Mutating a nanobody against cyanobacterial Psb28

The target was Psb28, a small cyanobacterial protein that helps assemble photosystem II. Its site consisted of an exposed strand running into a loop, with a helix alongside. All the structures and binding effects here came from computer prediction, and none from the bench.

Target sequence: MSEIKPKIEFLNGVEEQLSNVKLRQGKESGLRNIVLVFDHLNAINLMNSFTKGTKGTLQLTDSEGKIAVTPSSIKVRFGGDDGDDLEGVTCQIDIDQEEQWERMMRFLHRYADANGMAYQEK

Starting nanobody (VHH): EVQLVESGGGTVQPGGSLRLSCEVSGTTSRIKSLGWDRQAPGKQRELVATISSGGITNYADSVKGRFAISRDKDKNTVYLEMNNLKPEDTAVYYCDVLRGYGSYNIFLESWGQGTQVTVSS

This is the structural model for those sequences.
């Protein structure tokens, strides 16, 4: 029995590797957002479209199906000899529905399990 | 779920001192850092100070040398000693907890209701 491996794509067919995740919440305000960090982006030629437009859509796919989200904030980090090389991307996704939060949580746990993001004890 | 209770805010004159407290309870395993952020009206929220589970402290440049963060290891209580307060320190101060959540690179950051600090003559 094959199982659908969780994946994250900015561009169909180009899987990205999530480097870390911050789940953020205000306990009184109920504010919730998720910050996805990619230390390297495989779809690098399309990042100019992200930085110049608002049309970046993230596709998250697992055994429950596909989640399509447009980040509320995309921050890019540049480097290289002349500072023009895209080195990483941080995406913020605002969550205003409990079921969206829970669905994202299920996706992220499945992704982490499938991609070897095991907890490191110190 | 974590619960966060901030206290110790108030109104002081420039040059004055305050001590903020934050009691963290509930799911407190794997705390990576505790700290304080602040937000002044009309401004973006900014980091003030953090203390790691190993005791390493970090401060914003604007408060370095004036503020001191500490933690009670037996209780998940974090303190911010604020000295030589200035009008630009006026803000709501939020206790901020970062903990591991499930997998290696997934973290949960939570903050409380905040406590008001007002520095005015």
């Amino acid at each position: 029995m094959s199982e659908i491996k969780p994946k994250i794509e900015f561009l169909n067919g180009v899987e990205e590797q999530l480097s870390n995740v911050k789940l953020r919440q205000g306990k009184e305000s109920g504010l919730r957002n998720i910050v996805l960090v990619f230390d390297h982006l495989n779809a690098i030629n399309l990042m100019n479209s992200f930085t110049k437009g608002t049309k970046g859509t993230l596709q998250l796919t697992d055994s429950e199906g596909k989640i399509a989200v447009t980040p509320s904030s995309i921050k890019v980090r540049f480097g290289g000899d002349d500072g023009d090389d895209l080195e990483g991307v941080t995406c913020q996704i605002d969550i205003d529905q409990e079921e969206q939060w829970e669905r994202m949580m299920r996706f992220l746990h499945r992704y982490a399990d499938a991609n070897g993001m095991a907890y490191q004890e110190k | 779920e974590v619960q966060l209770v901030e206290s110790g805010g108030g109104t002081v004159q420039p040059g004055g001192s305050l001590r903020l407290s934050c009691e963290v309870s509930g799911t407190t395993s794997r705390i990576k850092s505790l700290g304080w952020d602040r937000q002044a009206p009309g401004k973006q929220r900014e980091l003030v100070a953090t203390i790691s589970s190993g005791g390493i402290t970090n401060y914003a440049d604007s408060v370095k040398g004036r503020f001191a963060i500490s933690r009670d290891k037996d209780k998940n209580t974090v303190y911010l000693e604020m000295n030589n307060l200035k009008p630009e320190d006026t803000a709501v101060y939020y206790c901020d907890v970062l903990r591991g959540y499930g997998s290696y690179n997934i973290f949960l950051e939570s903050w409380g209701q905040g406590t008001q600090v007002t520095v005015s003559s």

Numbering is sequential along each chain, not Kabat or IMGT, and mutations always refer to the binder.

In the starting model, the binder's CDR3 lay along the target strand. Binder Asn105, Phe107, Glu109 and framework Trp111 made a ladder of backbone hydrogen bonds with target Val21, Leu23, Gln25 and Lys27. Binder Tyr101 and Ile106 reached the helix, and Tyr104 rested on the target's C-terminal stretch. This design was the first running best, and each round was built on and compared with the running best of the moment.

Round 1. Predicted binding by the Glu109→Asp variant trailed that of the running best. Glu109 had formed salt bridges with target Lys22 and Arg24, and the variant could not be placed reliably. Asp keeps the charge but is one carbon shorter, so reach may have mattered in this version of the loop, where one side chain served two partners.

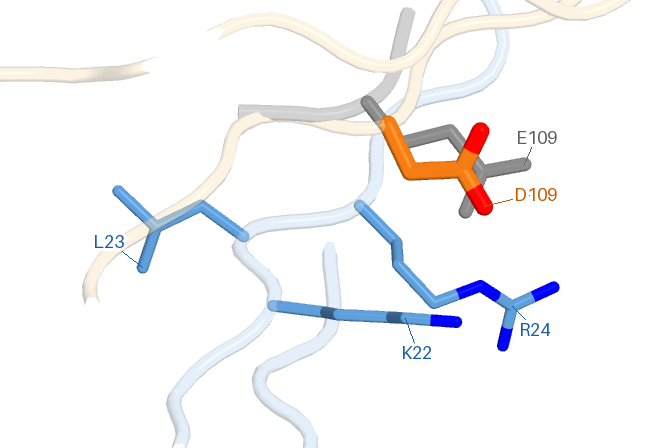
Glu109→Asp beside target Lys22, Leu23 and Arg24, with the old side chain gray, the new one orange and target residues blue. The close-ups each come from a single predicted structure, whose polar contacts are dashed; the discussion ignores those that don't recur across predictions.

Round 2. Introducing Ser103→Arg + Ser110→Thr lowered the predicted affinity. Ser103 had only grazed target Ala112, Asp113, Met117 and Tyr119, while Ser110 had rested against target Lys27. An arginine near Asp113 could in principle form a salt bridge, but no trustworthy complex emerged to show one, and the loss could not be assigned to either mutation.

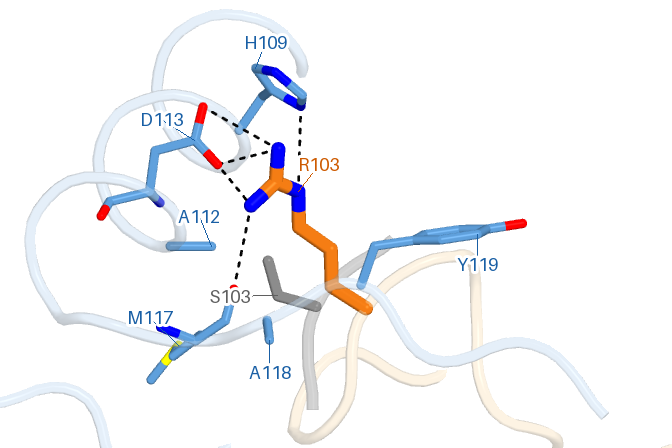
Ser103→Arg with target His109, Ala112, Asp113 and Met117 to Tyr119.

Round 3. With Tyr104→Leu + Leu108→Trp, affinity was expected to hold steady. Tyr104 had covered target Met117 through Gln120, whereas leucine touched only Ala118. Trp108 kept the contact with target Leu23 and swapped Gln25 for Trp101. Elsewhere, packing on target Lys22 and the helix thinned, and binder Arg45 came near the like-charged target Arg24. Gains and losses may have cancelled, and the pair was not kept.

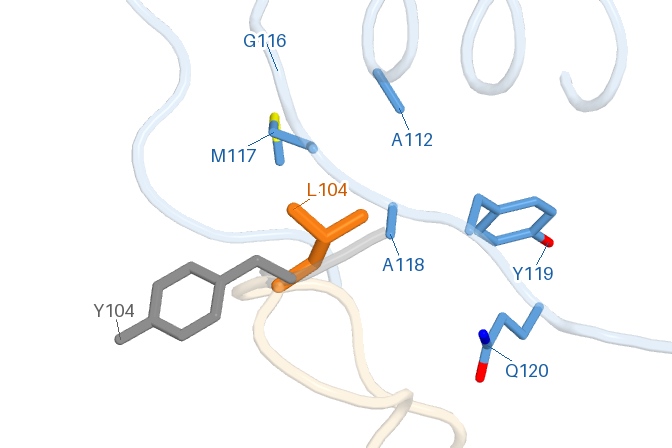
Tyr104→Leu with target Ala112 and Gly116 to Gln120.

Round 4. The Tyr104→Leu + Phe107→Asn variant was predicted to bind less well than the running best. Its binding mode was unresolved. Phe107 had hydrogen-bonded through its backbone to target Val21 and Leu23, and asparagine is less inclined to form a strand. Since Leu104 had been tolerated in round 3, Asn107 was the likelier culprit, though neither was tried alone.

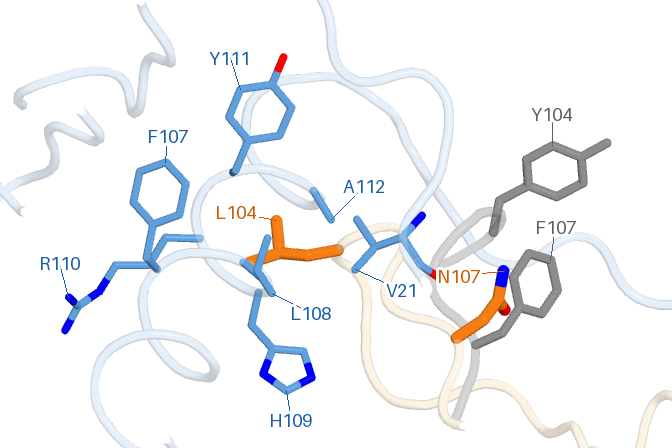
Tyr104→Leu + Phe107→Asn laid onto the earlier design's pose, with target Val21 and Phe107 to Ala112.

Round 5. Introducing Tyr104→Asp + Ile106→Val reduced the computed affinity. Ile106 had sat against target Val21, Leu23 and Leu108, a hydrophobic patch between strand and helix. Valine might have filled it less well, and aspartate put a negative charge where a ring had lain on target Met117 and Tyr119. With no dependable structure, both explanations remained guesses.

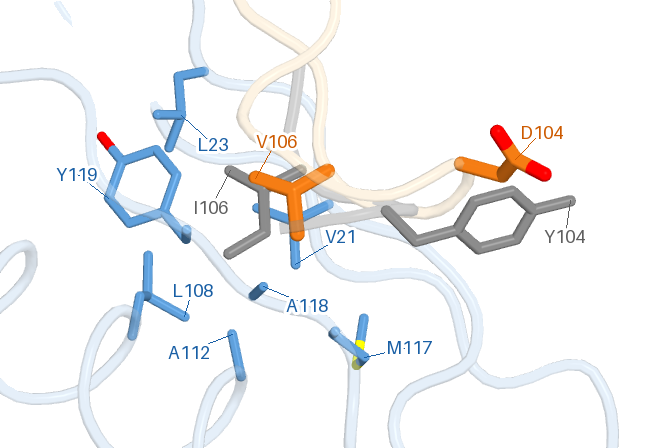
Tyr104→Asp + Ile106→Val with target Val21, Leu23, Leu108, Ala112 and Met117 to Tyr119.

Round 6. If the binder carried Ser110→Ala, its affinity was expected to stay about level. Alanine lay against target Lys27 as serine had, suggesting that the hydroxyl added little. A few other contacts dropped out, including the hydrogen bond from binder Val2's backbone to that lysine, at no evident cost. Serine stayed.

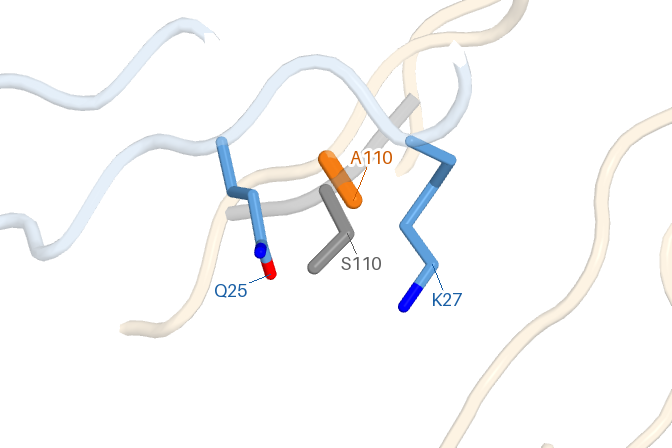
Ser110→Ala beside target Gln25 and Lys27.

Round 7. Predicted binding by the Ser103→Thr variant resembled that of the running best. Serine had made only glancing contact around target Asp113, so an extra methyl group plausibly changed little. The variant's position on the target was uncertain, however, which made this weak evidence of tolerance. It was not carried forward.

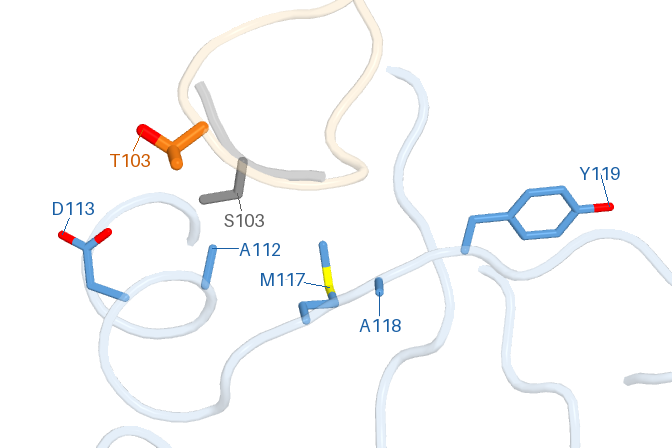
Ser103→Thr with target Ala112, Asp113 and Met117 to Tyr119.

Round 8. Introducing Leu108→His + Glu109→Tyr weakened predicted binding. Binder Leu108 had packed against target Leu23 and Gln25, and histidine is a more polar substitute. Tyrosine also removed the charge that had paired with target Lys22 and Arg24. Either change could have hurt, and the prediction gave no reliable arrangement from which to judge.

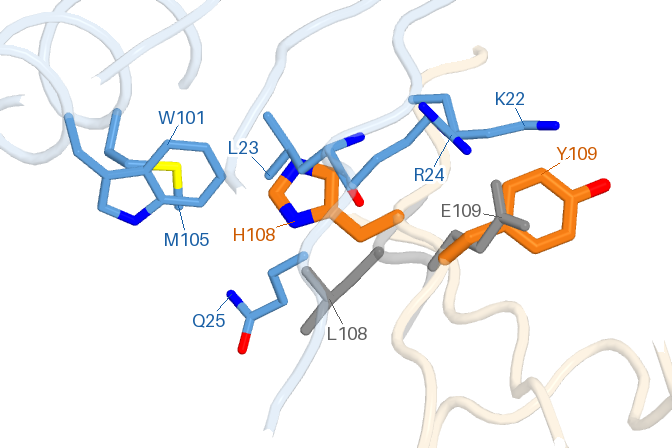
Leu108→His + Glu109→Tyr laid onto the earlier design's pose, with target Lys22 to Gln25, Trp101 and Met105.

Round 9. With Tyr101→Arg, affinity was expected to fall. The tyrosine had bridged target Leu23 on the strand and Met105 and His109 on the helix. The variant did not dock convincingly, but as a lone mutation it suggested that this largely nonpolar surface suited a flat ring better than a flexible, charged chain.

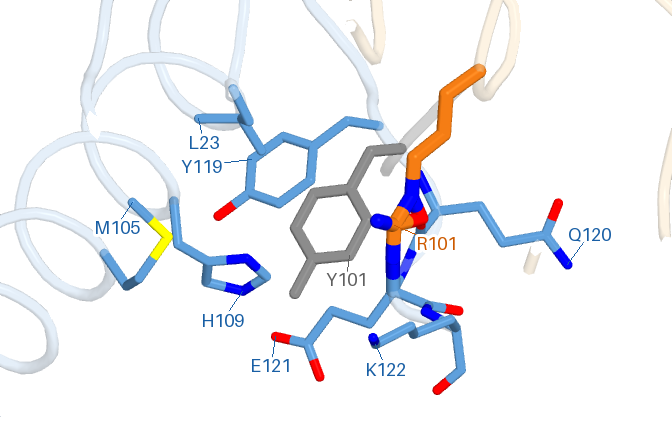
Tyr101→Arg with target Leu23, Met105, His109 and Tyr119 to Lys122.

Round 10. Computed binding by the Arg30→Leu + Tyr104→Trp variant fell short of the running best. Arg30, in CDR1, and Tyr104 had both leaned on target Tyr119, so two of its neighbors changed at once. The bulkier tryptophan may have fitted poorly, or leucine may have lacked arginine's reach. The modelled complex was too uncertain to tell.

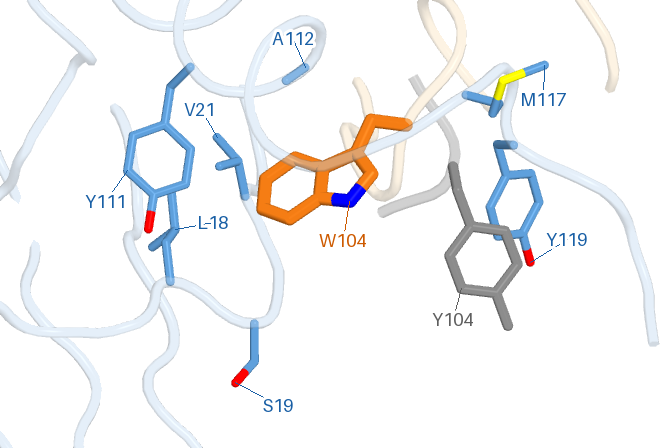
Tyr104→Trp with target Leu18, Ser19, Val21, Tyr111, Ala112, Met117 and Tyr119.

Round 11. Introducing Tyr104→Arg + Asn105→Gly raised the predicted affinity by a large margin, and this became the running best. Arg104 merely brushed target Ala112, Met117 and Tyr119, where tyrosine had packed broadly. Gly105 kept the backbone bond to target Val21 but gave up asparagine's hydrogen bond to the Ser19 backbone and its packing on Asn20. Binder Glu109 also stopped packing on target Lys22. These lost contacts did not explain the gain. Glycine may have let the loop turn into the strand with less strain, but neither mutation was isolated.

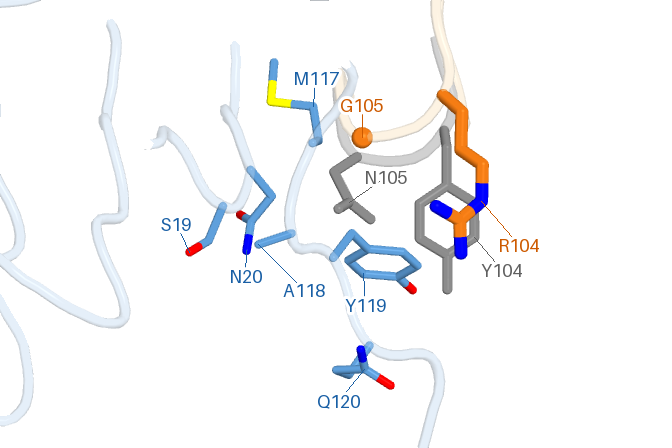
Tyr104→Arg + Asn105→Gly with target Ser19, Asn20 and Met117 to Gln120.

Round 12. If the binder also carried Gly100→Pro, its affinity was expected to rise, and the mutation was kept. Neither residue touched the target consistently, so the benefit was presumably indirect. Proline restricts the backbone and may have held CDR3 closer to its bound shape, right beside binder Tyr101.

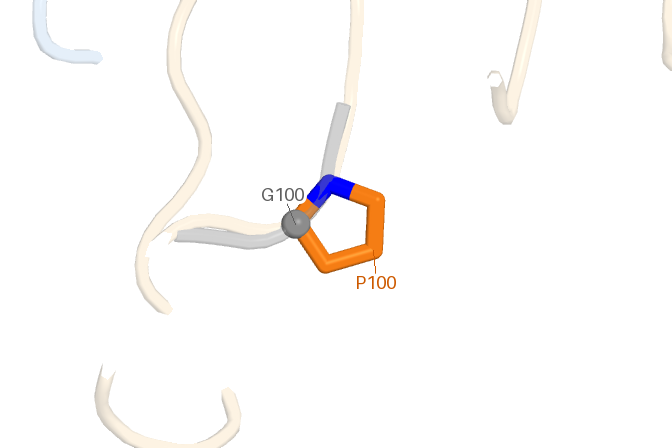
Gly100→Pro, with no target residue close enough to be drawn.

Round 13. Predicted binding by the Leu108→Met + Ser110→Tyr variant surpassed that of the running best, which it replaced. Met108 stayed on target Leu23 and exchanged Gln25 for Trp101 on the helix. Tyr110 kept target Lys27 and picked up Gln25, so the pair covered more surface. Flexible methionine suits an aromatic neighbor, and a ring can lie along lysine and glutamine chains. Trp108 had also reached target Trp101 in round 3 without a net gain, so that contact alone was no guarantee.

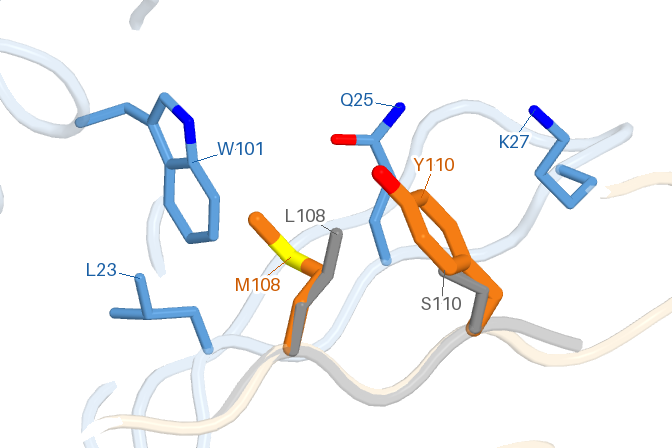
Leu108→Met + Ser110→Tyr with target Leu23, Gln25, Lys27 and Trp101.

Round 14. Introducing Gly105→Ile + Phe107→Val sharply lowered the predicted affinity. Both positions kept their backbone bonds, and Ile105 added packing on target Ser19 and Met117. Val107 touched target Lys22 but lost the contact with Tyr119 that Phe107 had by then acquired. Two hydrogen bonds of the running best also disappeared, binder Lys32 to target Tyr119 and binder Ser103 to target Asp113. A branched side chain may have distorted the turn, or the missing ring may have loosened that flank.

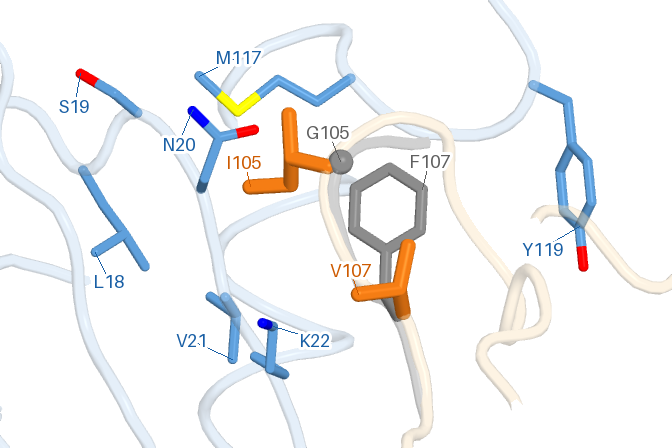
Gly105→Ile + Phe107→Val with target Leu18 to Lys22, Met117 and Tyr119.

Round 15. With Ser103→Tyr + Glu109→Asp, affinity was expected to remain about the same. Tyr103 preserved the hydrogen bond to target Asp113 and added packing on His109, Ala112, Met117 and Ala118. Asp109 retained the backbone bonds and the salt bridge to target Arg24. Binder Tyr101 and Arg104 gained hydrogen bonds, but binder Glu1, Lys32 and Ile106 lost contacts with target Lys27, Tyr119 and Leu108, respectively. Aspartate may have cost less than in round 1 because Glu109 no longer paired with target Lys22, or tyrosine may have compensated. Neither was kept.

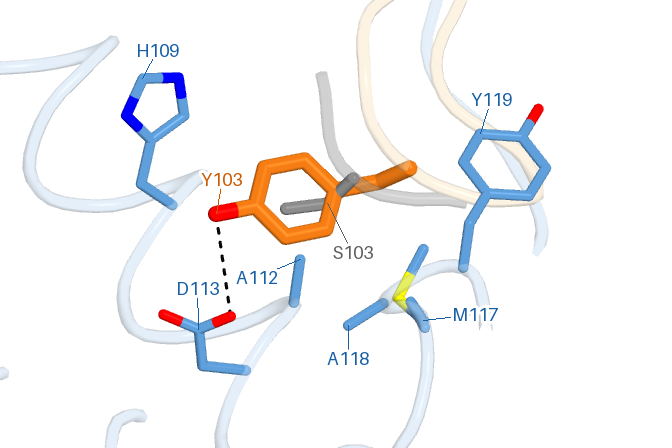
Ser103→Tyr with target His109, Ala112, Asp113 and Met117 to Tyr119.

Round 16. Predicted binding by the Ser103→Gln + Gly105→Thr variant lagged far behind the running best. Ser103 had bonded to target Asp113 and Gly105 to the target Val21 backbone, but the new contacts could not be established. Position 103 had accepted other side chains, so suspicion fell on threonine, which branches next to the backbone as isoleucine does.

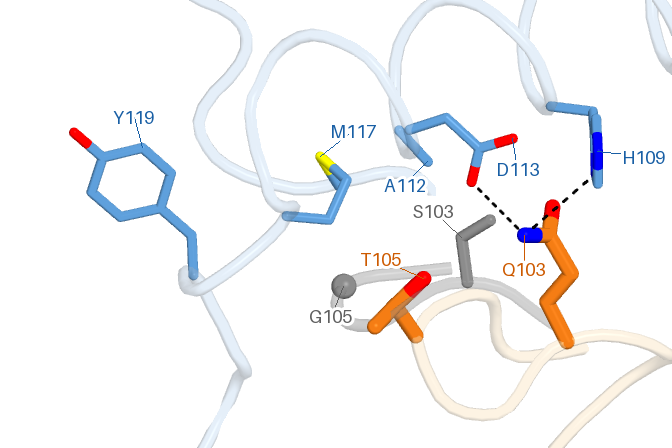
Ser103→Gln + Gly105→Thr with target His109, Ala112, Asp113, Met117 and Tyr119.

Round 17. Introducing Gly102→Phe + Gly105→Thr decreased the modelled affinity. Gly102 had scarcely reached target His109, whereas phenylalanine packed on target Leu108, His109 and Ala112. Thr105 kept the bond to target Val21 and touched Asn20. However, binder Tyr101 came off target His109, and the hydrogen bonds to target Asp113 and Tyr119 were lost again. The added bulk seemed to displace useful contacts.

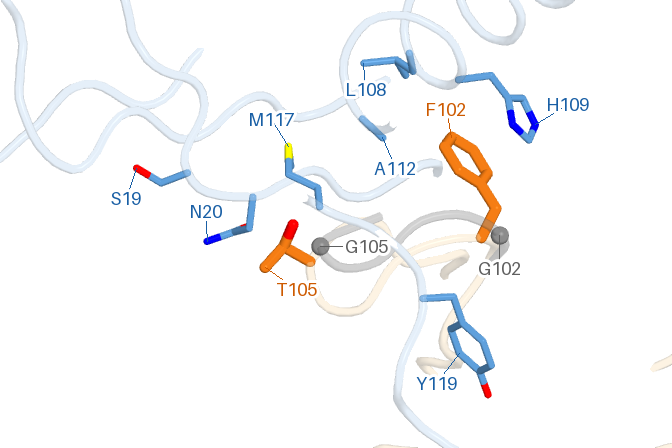
Gly102→Phe + Gly105→Thr with target Ser19, Asn20, Leu108, His109, Ala112, Met117 and Tyr119.

The overall best was the round 13 design, carrying Gly100→Pro + Tyr104→Arg + Asn105→Gly + Leu108→Met + Ser110→Tyr. It was predicted to bind far better than the start, with a confidently modelled interface.

Final sequence: EVQLVESGGGTVQPGGSLRLSCEVSGTTSRIKSLGWDRQAPGKQRELVATISSGGITNYADSVKGRFAISRDKDKNTVYLEMNNLKPEDTAVYYCDVLRPYGSRGIFMEYWGQGTQVTVSS

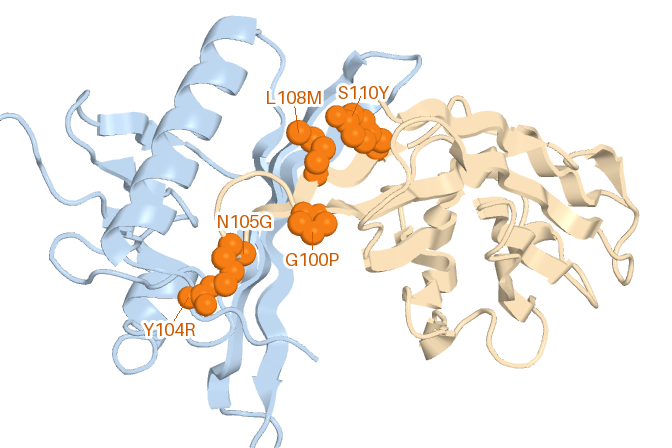
The whole final complex, with the target pale blue, the binder pale orange and the side chains that differ from the start as orange spheres.

For this target, the predictions favored a CDR3 that paired with the exposed strand through the backbones of binder positions 105, 107, 109 and 111. Around that ladder, they favored nonpolar bulk between strand and helix: Tyr101, Ile106 and Met108 all met target Leu23, and between them reached target Trp101, Leu108 and His109. Binder rings lined the flanks, with Phe107 on target Tyr119, Tyr110 on Gln25 and Lys27, and Trp111 across Arg24 to Gly26 and Leu31.

The favored polar contacts included an acid at binder position 109, preferably glutamate, which joined framework Asp37 in pairing with target Arg24. Binder Ser103 offered a hydroxyl to target Asp113, and binder Lys32 bonded to target Tyr119.

Loop shape appeared to matter too, with proline favored at 100 and arginine plus glycine at 104 and 105. The predictions argued against arginine at 101 and, less directly, against losing the ring at 107, the acid at 109 or the glycine at 105. Every variant that replaced that glycine with a branched residue fared worse, although each had a second mutation. Extra packing around the turn brought no predicted benefit when established contacts were lost along with it.